Q: The target is the MiaB-like tRNA modifying enzyme YliG from Plesiocystis pacifica, possibly just one domain of it.

Target sequence: MATYLDVPIQHVDTNVLKKMRRGYTEKVVRDLVERLRKRDAHVWLRTTMLVGHPGEDEAAYQRLYDFIAEGQIDHLGVFPWSKEEGTTSAMHPQRVSPELADERAAAIMELQAGIRARKFAALRGEVMELMVDGVSDESEFLLDARHEGQAPEIDGKVILCDGTADAGAFVQARIMRATEHDLIASMDLDRDPAEFDDD

Starting minibinder, 76 residues: SREEIRRQREHISKLIADLQELAKKAKENGDEEARRLGIRLYRITIAILDASALPKEEKEKIEKMLEEQLEALKNQ

In silico complex, binder last:
């Protein structure tokens, strides 16, 4: 019943994947994601990407950027490639500087944050069944919650901005807003999430 | 209703008080966990404020203050 998949793809550029000693190509990556979406349009896809591996020229980086921009990944971890001492990869003539790798990682994470914000904004107004976790670590005046499909270790939270409920209770709540990481929901199902837009 | 606005203002005030405490811990003690929690609570509070029934001018004033404090905390 859970529709959460973690598929560590690493990169999408065929040449970079080969240098990483991966046995698949850009086409294989794209076909995999397409098949997963056809099987279950509601699947939550998580992946990990490494940027700055030797061989990642501007074109290879742009292919990765464009792939992420397509919005197919729901949860993304991006890390700069770590040099291994004395390894063949570390001596590769197409080495990427640590500064450039950090810059590329930051740019991809910024892109993904925008994609996630748009996906969360699309949930605005949706009524969800949530399980209450308890009082929020951030403030005792907030309740943390989660919906059935969330993976507990890598997702943000649903924050209940009103109402009361015991930990372990199931409640109905309407999504009112989102941050980059969290959804904000109200247990007052009659609140109009758009009421105060464009004042 | 005016009572709903009053309740929401009070709730936001309590969140802001918690923010002030987290920011104090982060600054005075170098408490990285307090800094992390504070950054997240600022963002949550801004979102709650935006969804609230408070008057628009009041929302804009509070939001500007919170955004400035958030940036200061991020750069600490």
């Amino acid at each position: 019943m859970a529709t959460y998949l973690d598929v560590p793809i690493q990169h999408v550029d065929t040449n970079v994947l080969k240098k990483m000693r991966r046995g698949y190509t850009e086409k294989v990556v794209r076909d995999l994601v397409e098949r997963l979406r056809k099987r279950d349009a509601h699947v939550w896809l998580r992946t990990t990407m490494l940027v700055g591996h030797p061989g990642e020229d501007e074109a290879a980086y742009q292919r990765l950027y464009d792939f992420i921009a397509e919005g197919q990944i729901d949860h993304l971890g991006v890390f700069p490639w770590s040099k291994e001492e004395g390894t063949t990869s570390a001596m590769h003539p197409q080495r990427v500087s640590p500064e450039l790798a950090d810059e590329r990682a930051a740019a991809i994470m910024e892109l993904q944050a925008g994609i996630r914000a748009r996906k969360f904004a699309a949930l605005r107004g949706e009524v969800m069944e949530l399980m209450v976790d308890g009082v929020s670590d951030e403030s005792e005046f907030l309740l943390d919650a989660r919906h059935e499909g969330q993976a507990p270790e890598i997702d943000g939270k649903v924050i209940l901005c009103d109402g009361t409920a015991d930990a372990g209770a199931f409640v109905q709540a309407r999504i009112m807003r989102a941050t980059e990481h969290d959804l904000i929901a109200s247990m007052d199902l009659d609140r109009d999430p758009a009421e105060f837009d464009d004042d | 209703s005016r009572e709903e606005i009053r309740r929401q203002r009070e709730h936001i005030s309590k969140l802001i008080a918690d923010l002030q405490e987290l920011a104090k811990k982060a600054k005075e003690n170098g408490d990285e966990e307090a800094r992390r929690l504070g950054i997240r609570l600022y963002r949550i509070t801004i979102a709650i404020l935006d969804a609230s029934a408070l008057p628009k001018e009041e929302k804009e004033k509070i939001e500007k203050m919170l955004e400035e404090q958030l940036e200061a905390l991020k750069n600490q």

What is the site like?

A: Hydrophobic target residues, including F141, L142, I159 and I184, lie among charged ones such as E138, D182 and R177. The binder meets them mainly with helices 1 and 2. All structures and outcomes here are computed predictions, untested by experiment.

Q: What does L15I/R40K do in the binder?

A: Predicted affinity decreases sharply. L15 in helix 1 rests on target L142, and R40 in helix 2 forms salt bridges with target E138 and D182. The variant cannot be placed reliably, and neither substitution can be singled out.

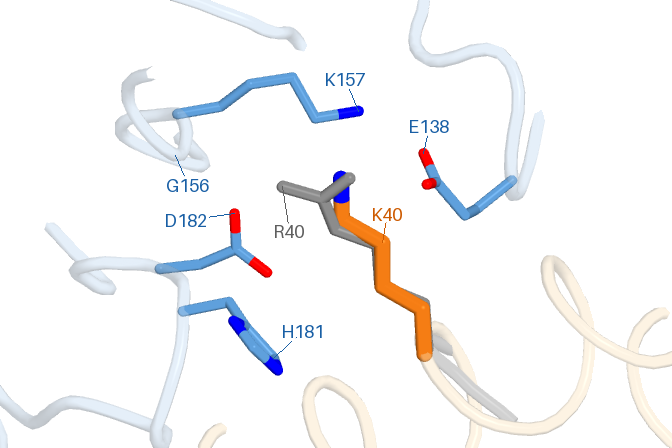
R40K overlaid on the earlier pose, with the old side chain gray, the new one orange, and target residues including E138, K157 and D182 blue. Here and below, any dashes link polar atoms that lie close in one sampled model; some don't hold up in repeat predictions, and the text doesn't count them.

Q: And L37K, in helix 2?

A: It is predicted to boost binding and becomes the reference, the design that further substitutions are made on and compared with. Both side chains lie against target E138, but lysine's positive charge probably suits that acidic neighbor better. Binder H11 also gains a hydrogen bond to the backbone of target C161, while binder R40 and A53 lose some packing.

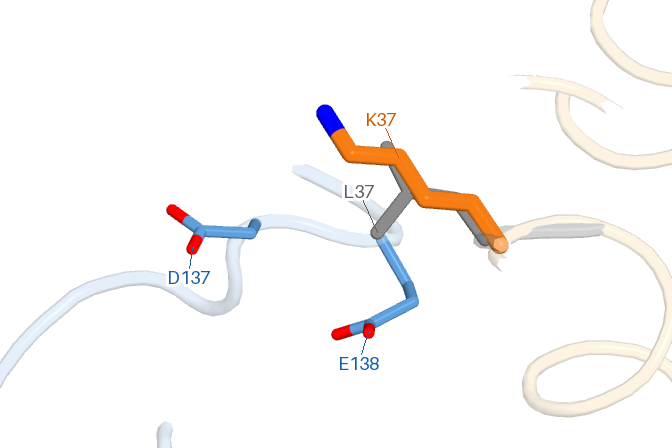
L37K beside target D137 and E138.

Q: What about D50N, further along that helix?

A: This is a poorer predicted binder. D50 holds target R177 through a salt bridge and a backbone hydrogen bond, whereas asparagine only grazes target E195. The two side chains are similar in shape, so the missing charge is the likely cause.

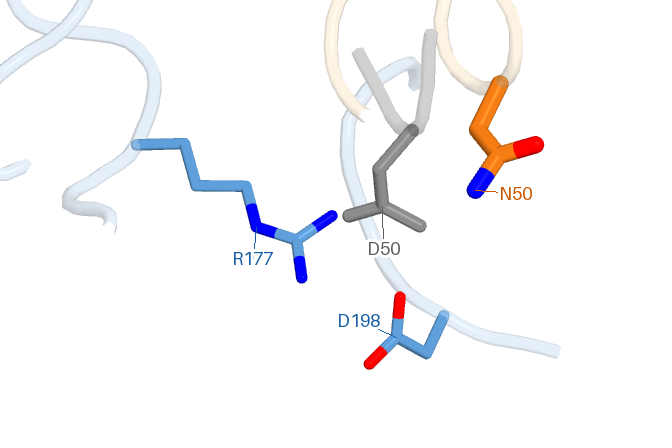
D50N with target R177 and D198.

Q: How does D50S compare with the reference?

A: It is expected to reduce affinity. Serine hydrogen-bonds to target R177 but cannot form the salt bridge, suggesting that polarity alone is not enough. Binder R43 and I44 also lose their packing against target T179 and I184, respectively.

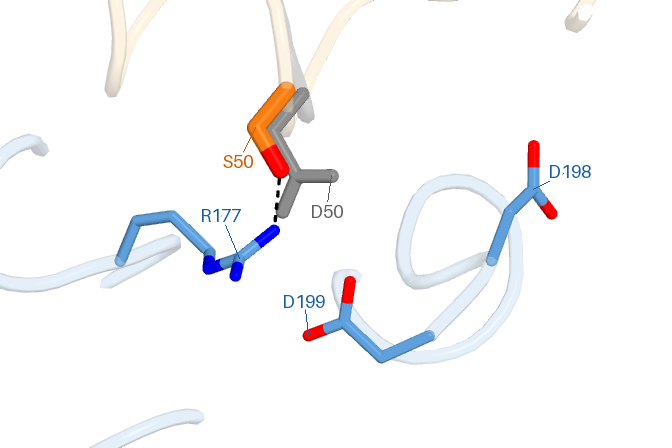
D50S with target R177, D198 and D199.

Q: What comes of R7L/A51K?

A: Predicted affinity decreases greatly, and no dependable pose emerges. R7 in helix 1 has no stable target contact, while A51 in helix 2 sits against target R177 and makes a backbone hydrogen bond to R191. Lysine may be repelled by those arginines, though this step does not isolate it.

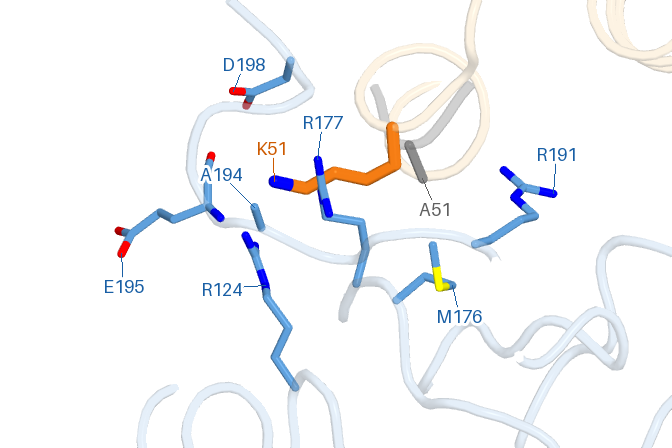
A51K overlaid on the earlier pose, near target M176, R177 and R191.

Q: And K14R, in helix 1?

A: Predicted binding is essentially unchanged, so K14 stays. Either residue leans on target F141, presumably because both offer the ring a long side chain.

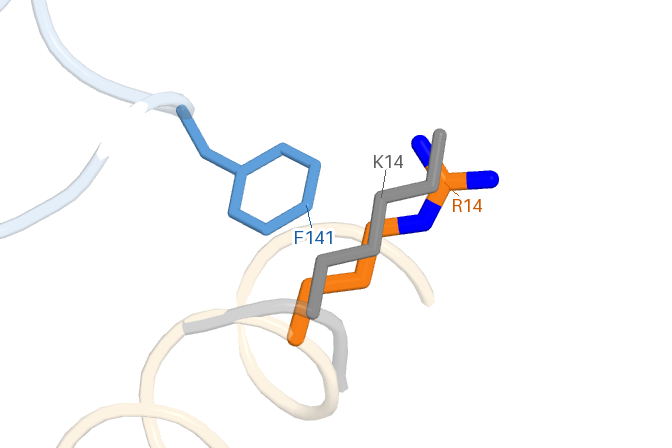
K14R beside target F141.

Q: What does L22H do?

A: It leaves predicted affinity about level and is not kept. Leucine at this helix 1 position only brushes target E138. Histidine hydrogen-bonds to that residue's backbone, but the added bond brings no evident benefit.

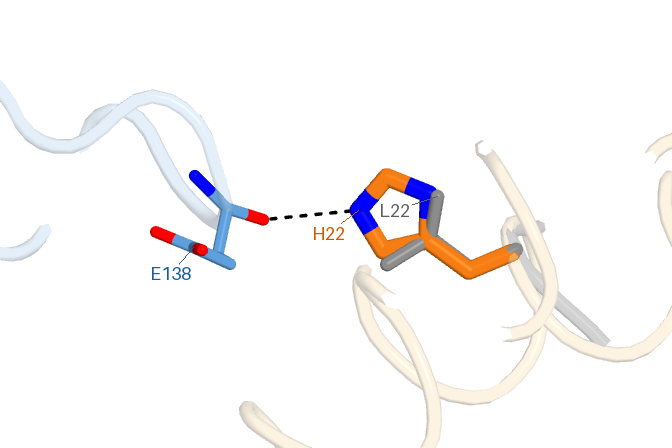
L22H beside target E138.

Q: How does D50E fare?

A: It is a far poorer predicted binder. Glutamate keeps the charge but hardly contacts target R177, losing both the salt bridge and the hydrogen bond. Binder D18, R43 and A51 lose packing too. The position seems to need aspartate's shorter reach as well as its charge.

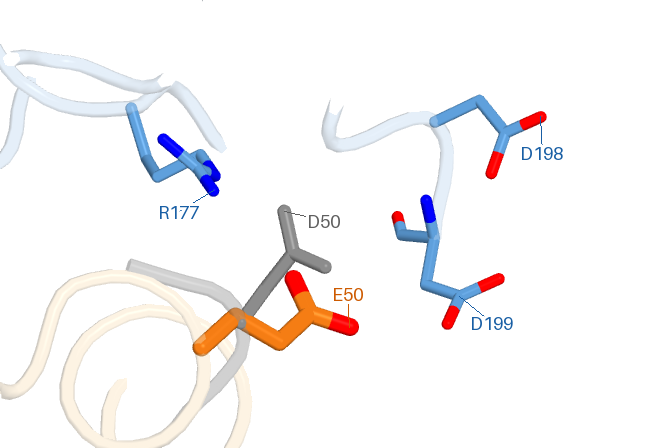
D50E with target R177, D198 and D199.

Q: What about R7K/R43L?

A: The pair is predicted to diminish binding. Position 7 still has no lasting target contact. In helix 2, leucine preserves R43's packing against target T179 but gives up its salt bridge to E180, and binder H11 loses contact with target C161. Either loss may contribute, and the two substitutions cannot be separated.

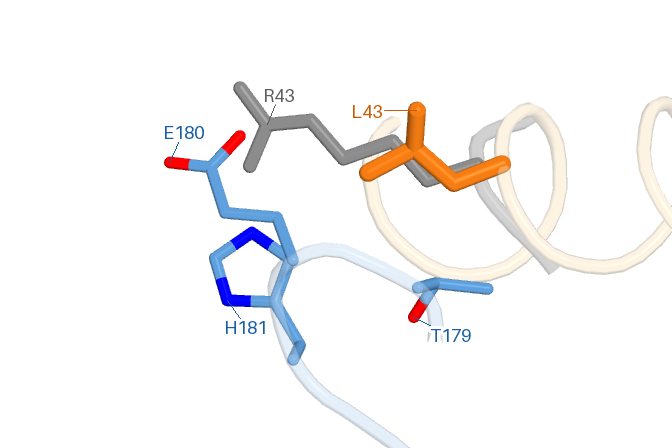
R43L with target T179, E180 and H181.

Q: And A47R?

A: Predicted affinity decreases steeply, with no reliable placement of the binder. A47 in helix 2 lightly touches target R177, T179 and I184. Arginine probably crowds that space and brings a positive charge too near R177.

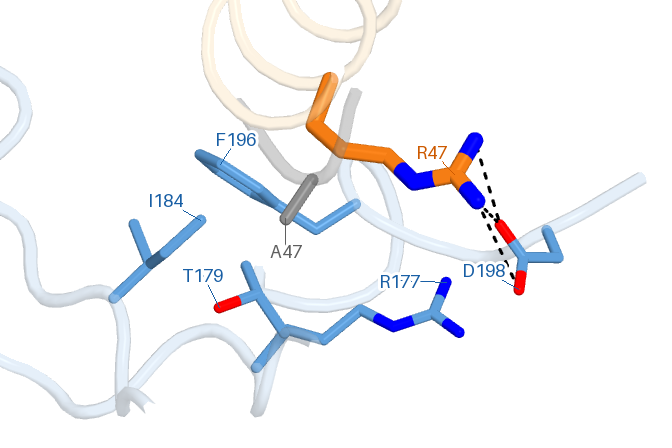
A47R among target R177, T179, I184 and F196.

Q: What happens with E4Y/R40Y?

A: It is expected to reduce affinity greatly, and the pose is uncertain. The step removes E4 in helix 1 from near the like-charged target D188, but also removes the charge that R40 pairs with target E138 and D182. That loss may dominate, although either tyrosine could be responsible.

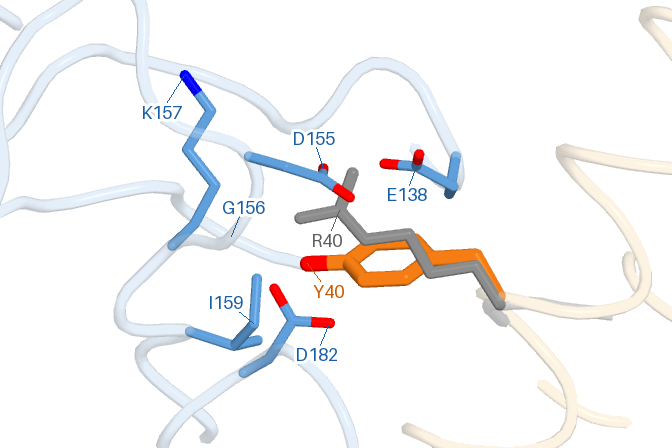
R40Y overlaid on the earlier pose, near target E138, K157 and D182.

Q: And with E4L/D50L?

A: The result is a much poorer predicted binder. L4 finds no steady partner. L50 lies against target R177 without the salt bridge or hydrogen bond, a plausible cause given the single substitutions at that position.

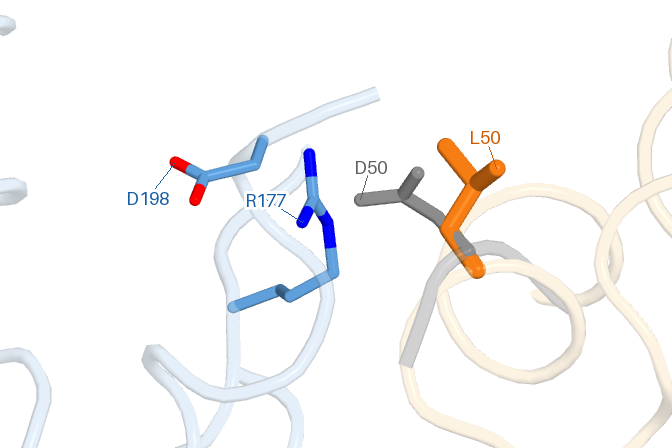
D50L with target R177 and D198.

Q: What does D50P/K59P do?

A: It is predicted to diminish binding severely, leaving no trustworthy pose. D50's pairing with target R177 is removed, while K59 has no stable target contact to lose. Proline lacks the backbone amide hydrogen that helices rely on, so helices 2 and 3 may also distort.

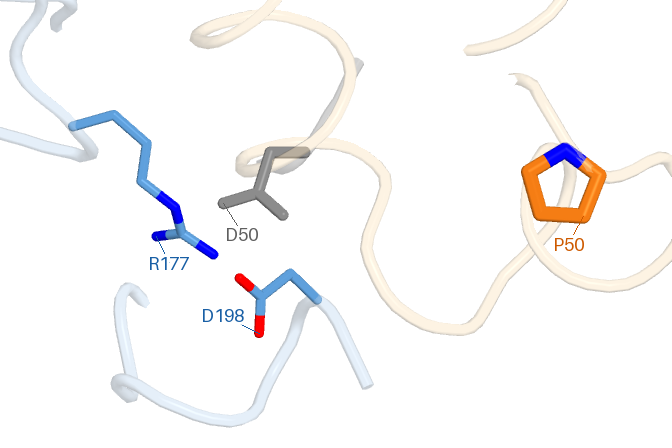
D50P overlaid on the earlier pose, near target R177 and D198.

Q: How about I44V, in helix 2?

A: Predicted affinity decreases. I44 nestles against I159 and I184 on the target's strands, and valine reaches only I159. Being one carbon smaller, it probably underfills this hydrophobic patch. Binder H11 also loses contact with target C161.

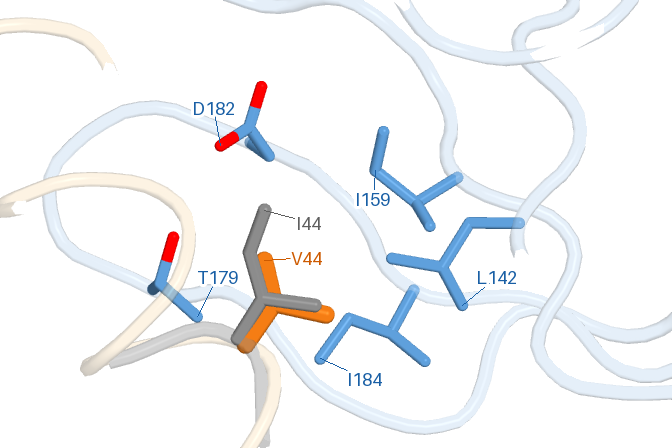
I44V with target L142, I159 and I184.

Q: And I44L?

A: This is expected to reduce affinity sharply. Leucine leaves target I159 and I184 for the acidic E138 and D182, and contacts shift along helices 1 and 2. Since leucine and isoleucine are the same size, the branching pattern appears to matter.

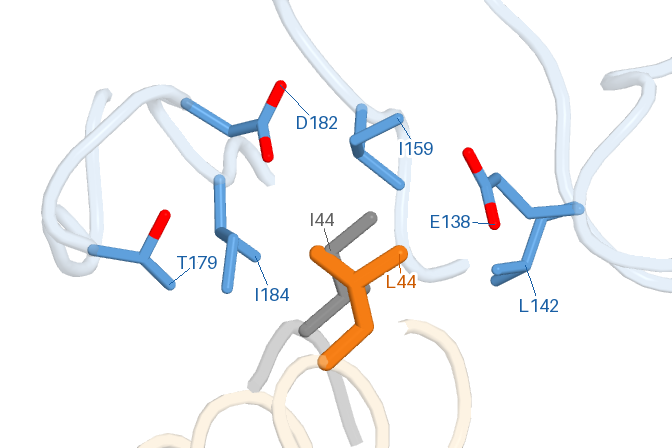
I44L with target E138, I159, D182 and I184.

Q: What is the effect of R40I?

A: It gives a far poorer predicted binder, with no convincing pose. Isoleucine cannot replace the salt bridges to target E138 and D182, and a branched hydrophobic side chain seems ill suited to these polar loops.

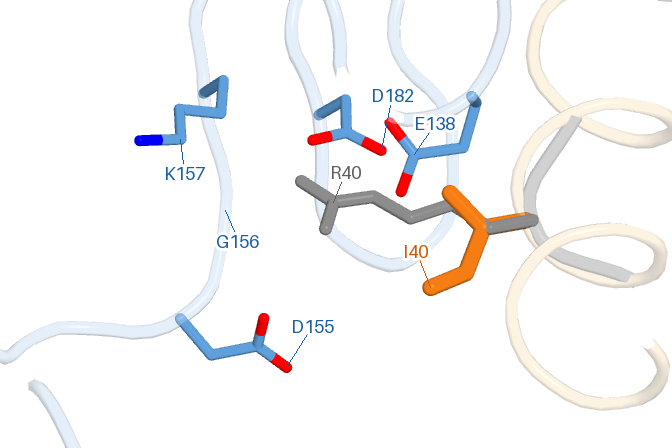
R40I overlaid on the earlier pose, near target E138, K157 and D182.

Q: What about E4R/A51M?

A: Predicted affinity increases, and this becomes the reference. R4 trades a like-charge approach to target D188 for a salt bridge with E195. M51 extends alanine's packing against target R177 to M176 and R191, though the backbone hydrogen bond to R191 goes. Either substitution, or both, could account for the gain.

Elsewhere, binder A53 settles against target F196 and binder K59 pairs with target D199. Binder H11 and D50 each lose a hydrogen bond, and R40 now lies near target K157 without its salt bridges.

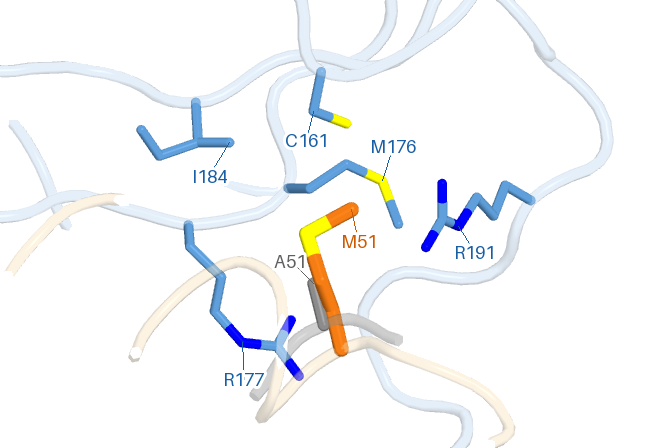
A51M with target M176, R177 and R191.

Q: And R40K/R43E?

A: Predicted affinity holds about steady, so the reference stands. K40 regains the salt bridges to target E138 and D182. E43 still rests on target T179 and adds a hydrogen bond to H181, but faces E180 with a like charge where R43 had a salt bridge. Gains and losses may cancel. Lysine's tolerance here hints that L15I drives the first step's decline, though the surrounding sequence differs.

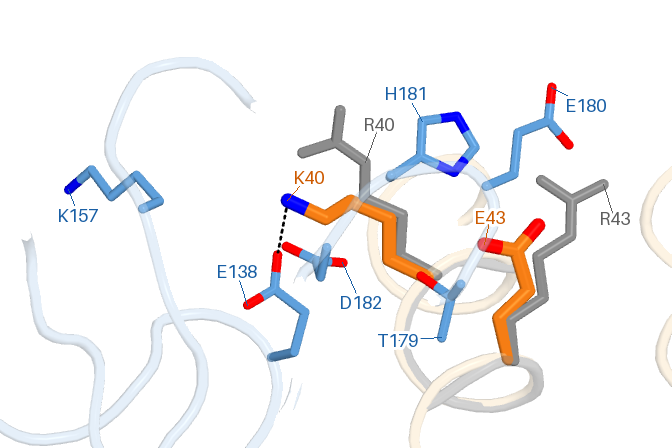
R40K/R43E with target E138, T179, E180, H181 and D182.

Q: Which design comes out best overall?

A: The one carrying E4R/L37K/A51M. It is a far better predicted binder than the start, and its interface is modelled with confidence.

Final sequence: SRERIRRQREHISKLIADLQELAKKAKENGDEEARRKGIRLYRITIAILDMSALPKEEKEKIEKMLEEQLEALKNQ

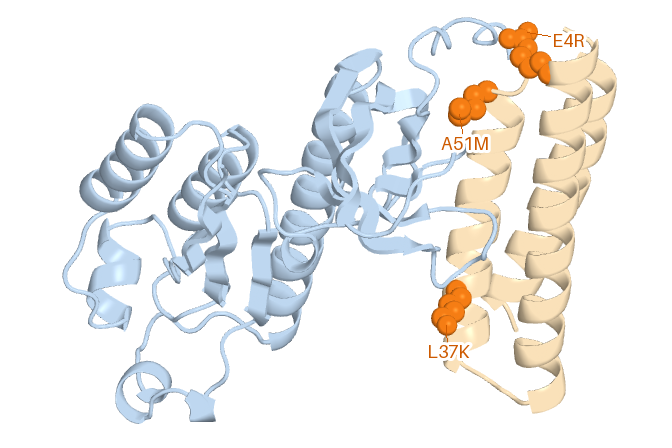
The whole final complex, with the target pale blue, the binder pale orange and the side chains that differ from the start as orange spheres.

Q: So what does this target want from a binder?

A: The predictions favor a closely fitted hydrophobic center on helix 2: isoleucine at 44 against target I159 and I184, and probably a small residue at 47. Binder L15 and I48 extend that center onto target L142 and C161, while binder H11, K14 and D18 engage the target loop around F141.

Around the center, they favor complementary charges: aspartate at 50 for target R177, lysine at 37 beside target E138, and arginine or lysine at 40. Arginine at 4, reaching target E195, and methionine at 51, against target M176, R177 and R191, are favored as a pair.

They argue against shortening or rebranching I44, neutralizing or lengthening D50, and putting a hydrophobic residue at 40 or arginine at 47. Lysine at 51 and prolines within the helices also look unfavorable, though that evidence comes only from paired substitutions.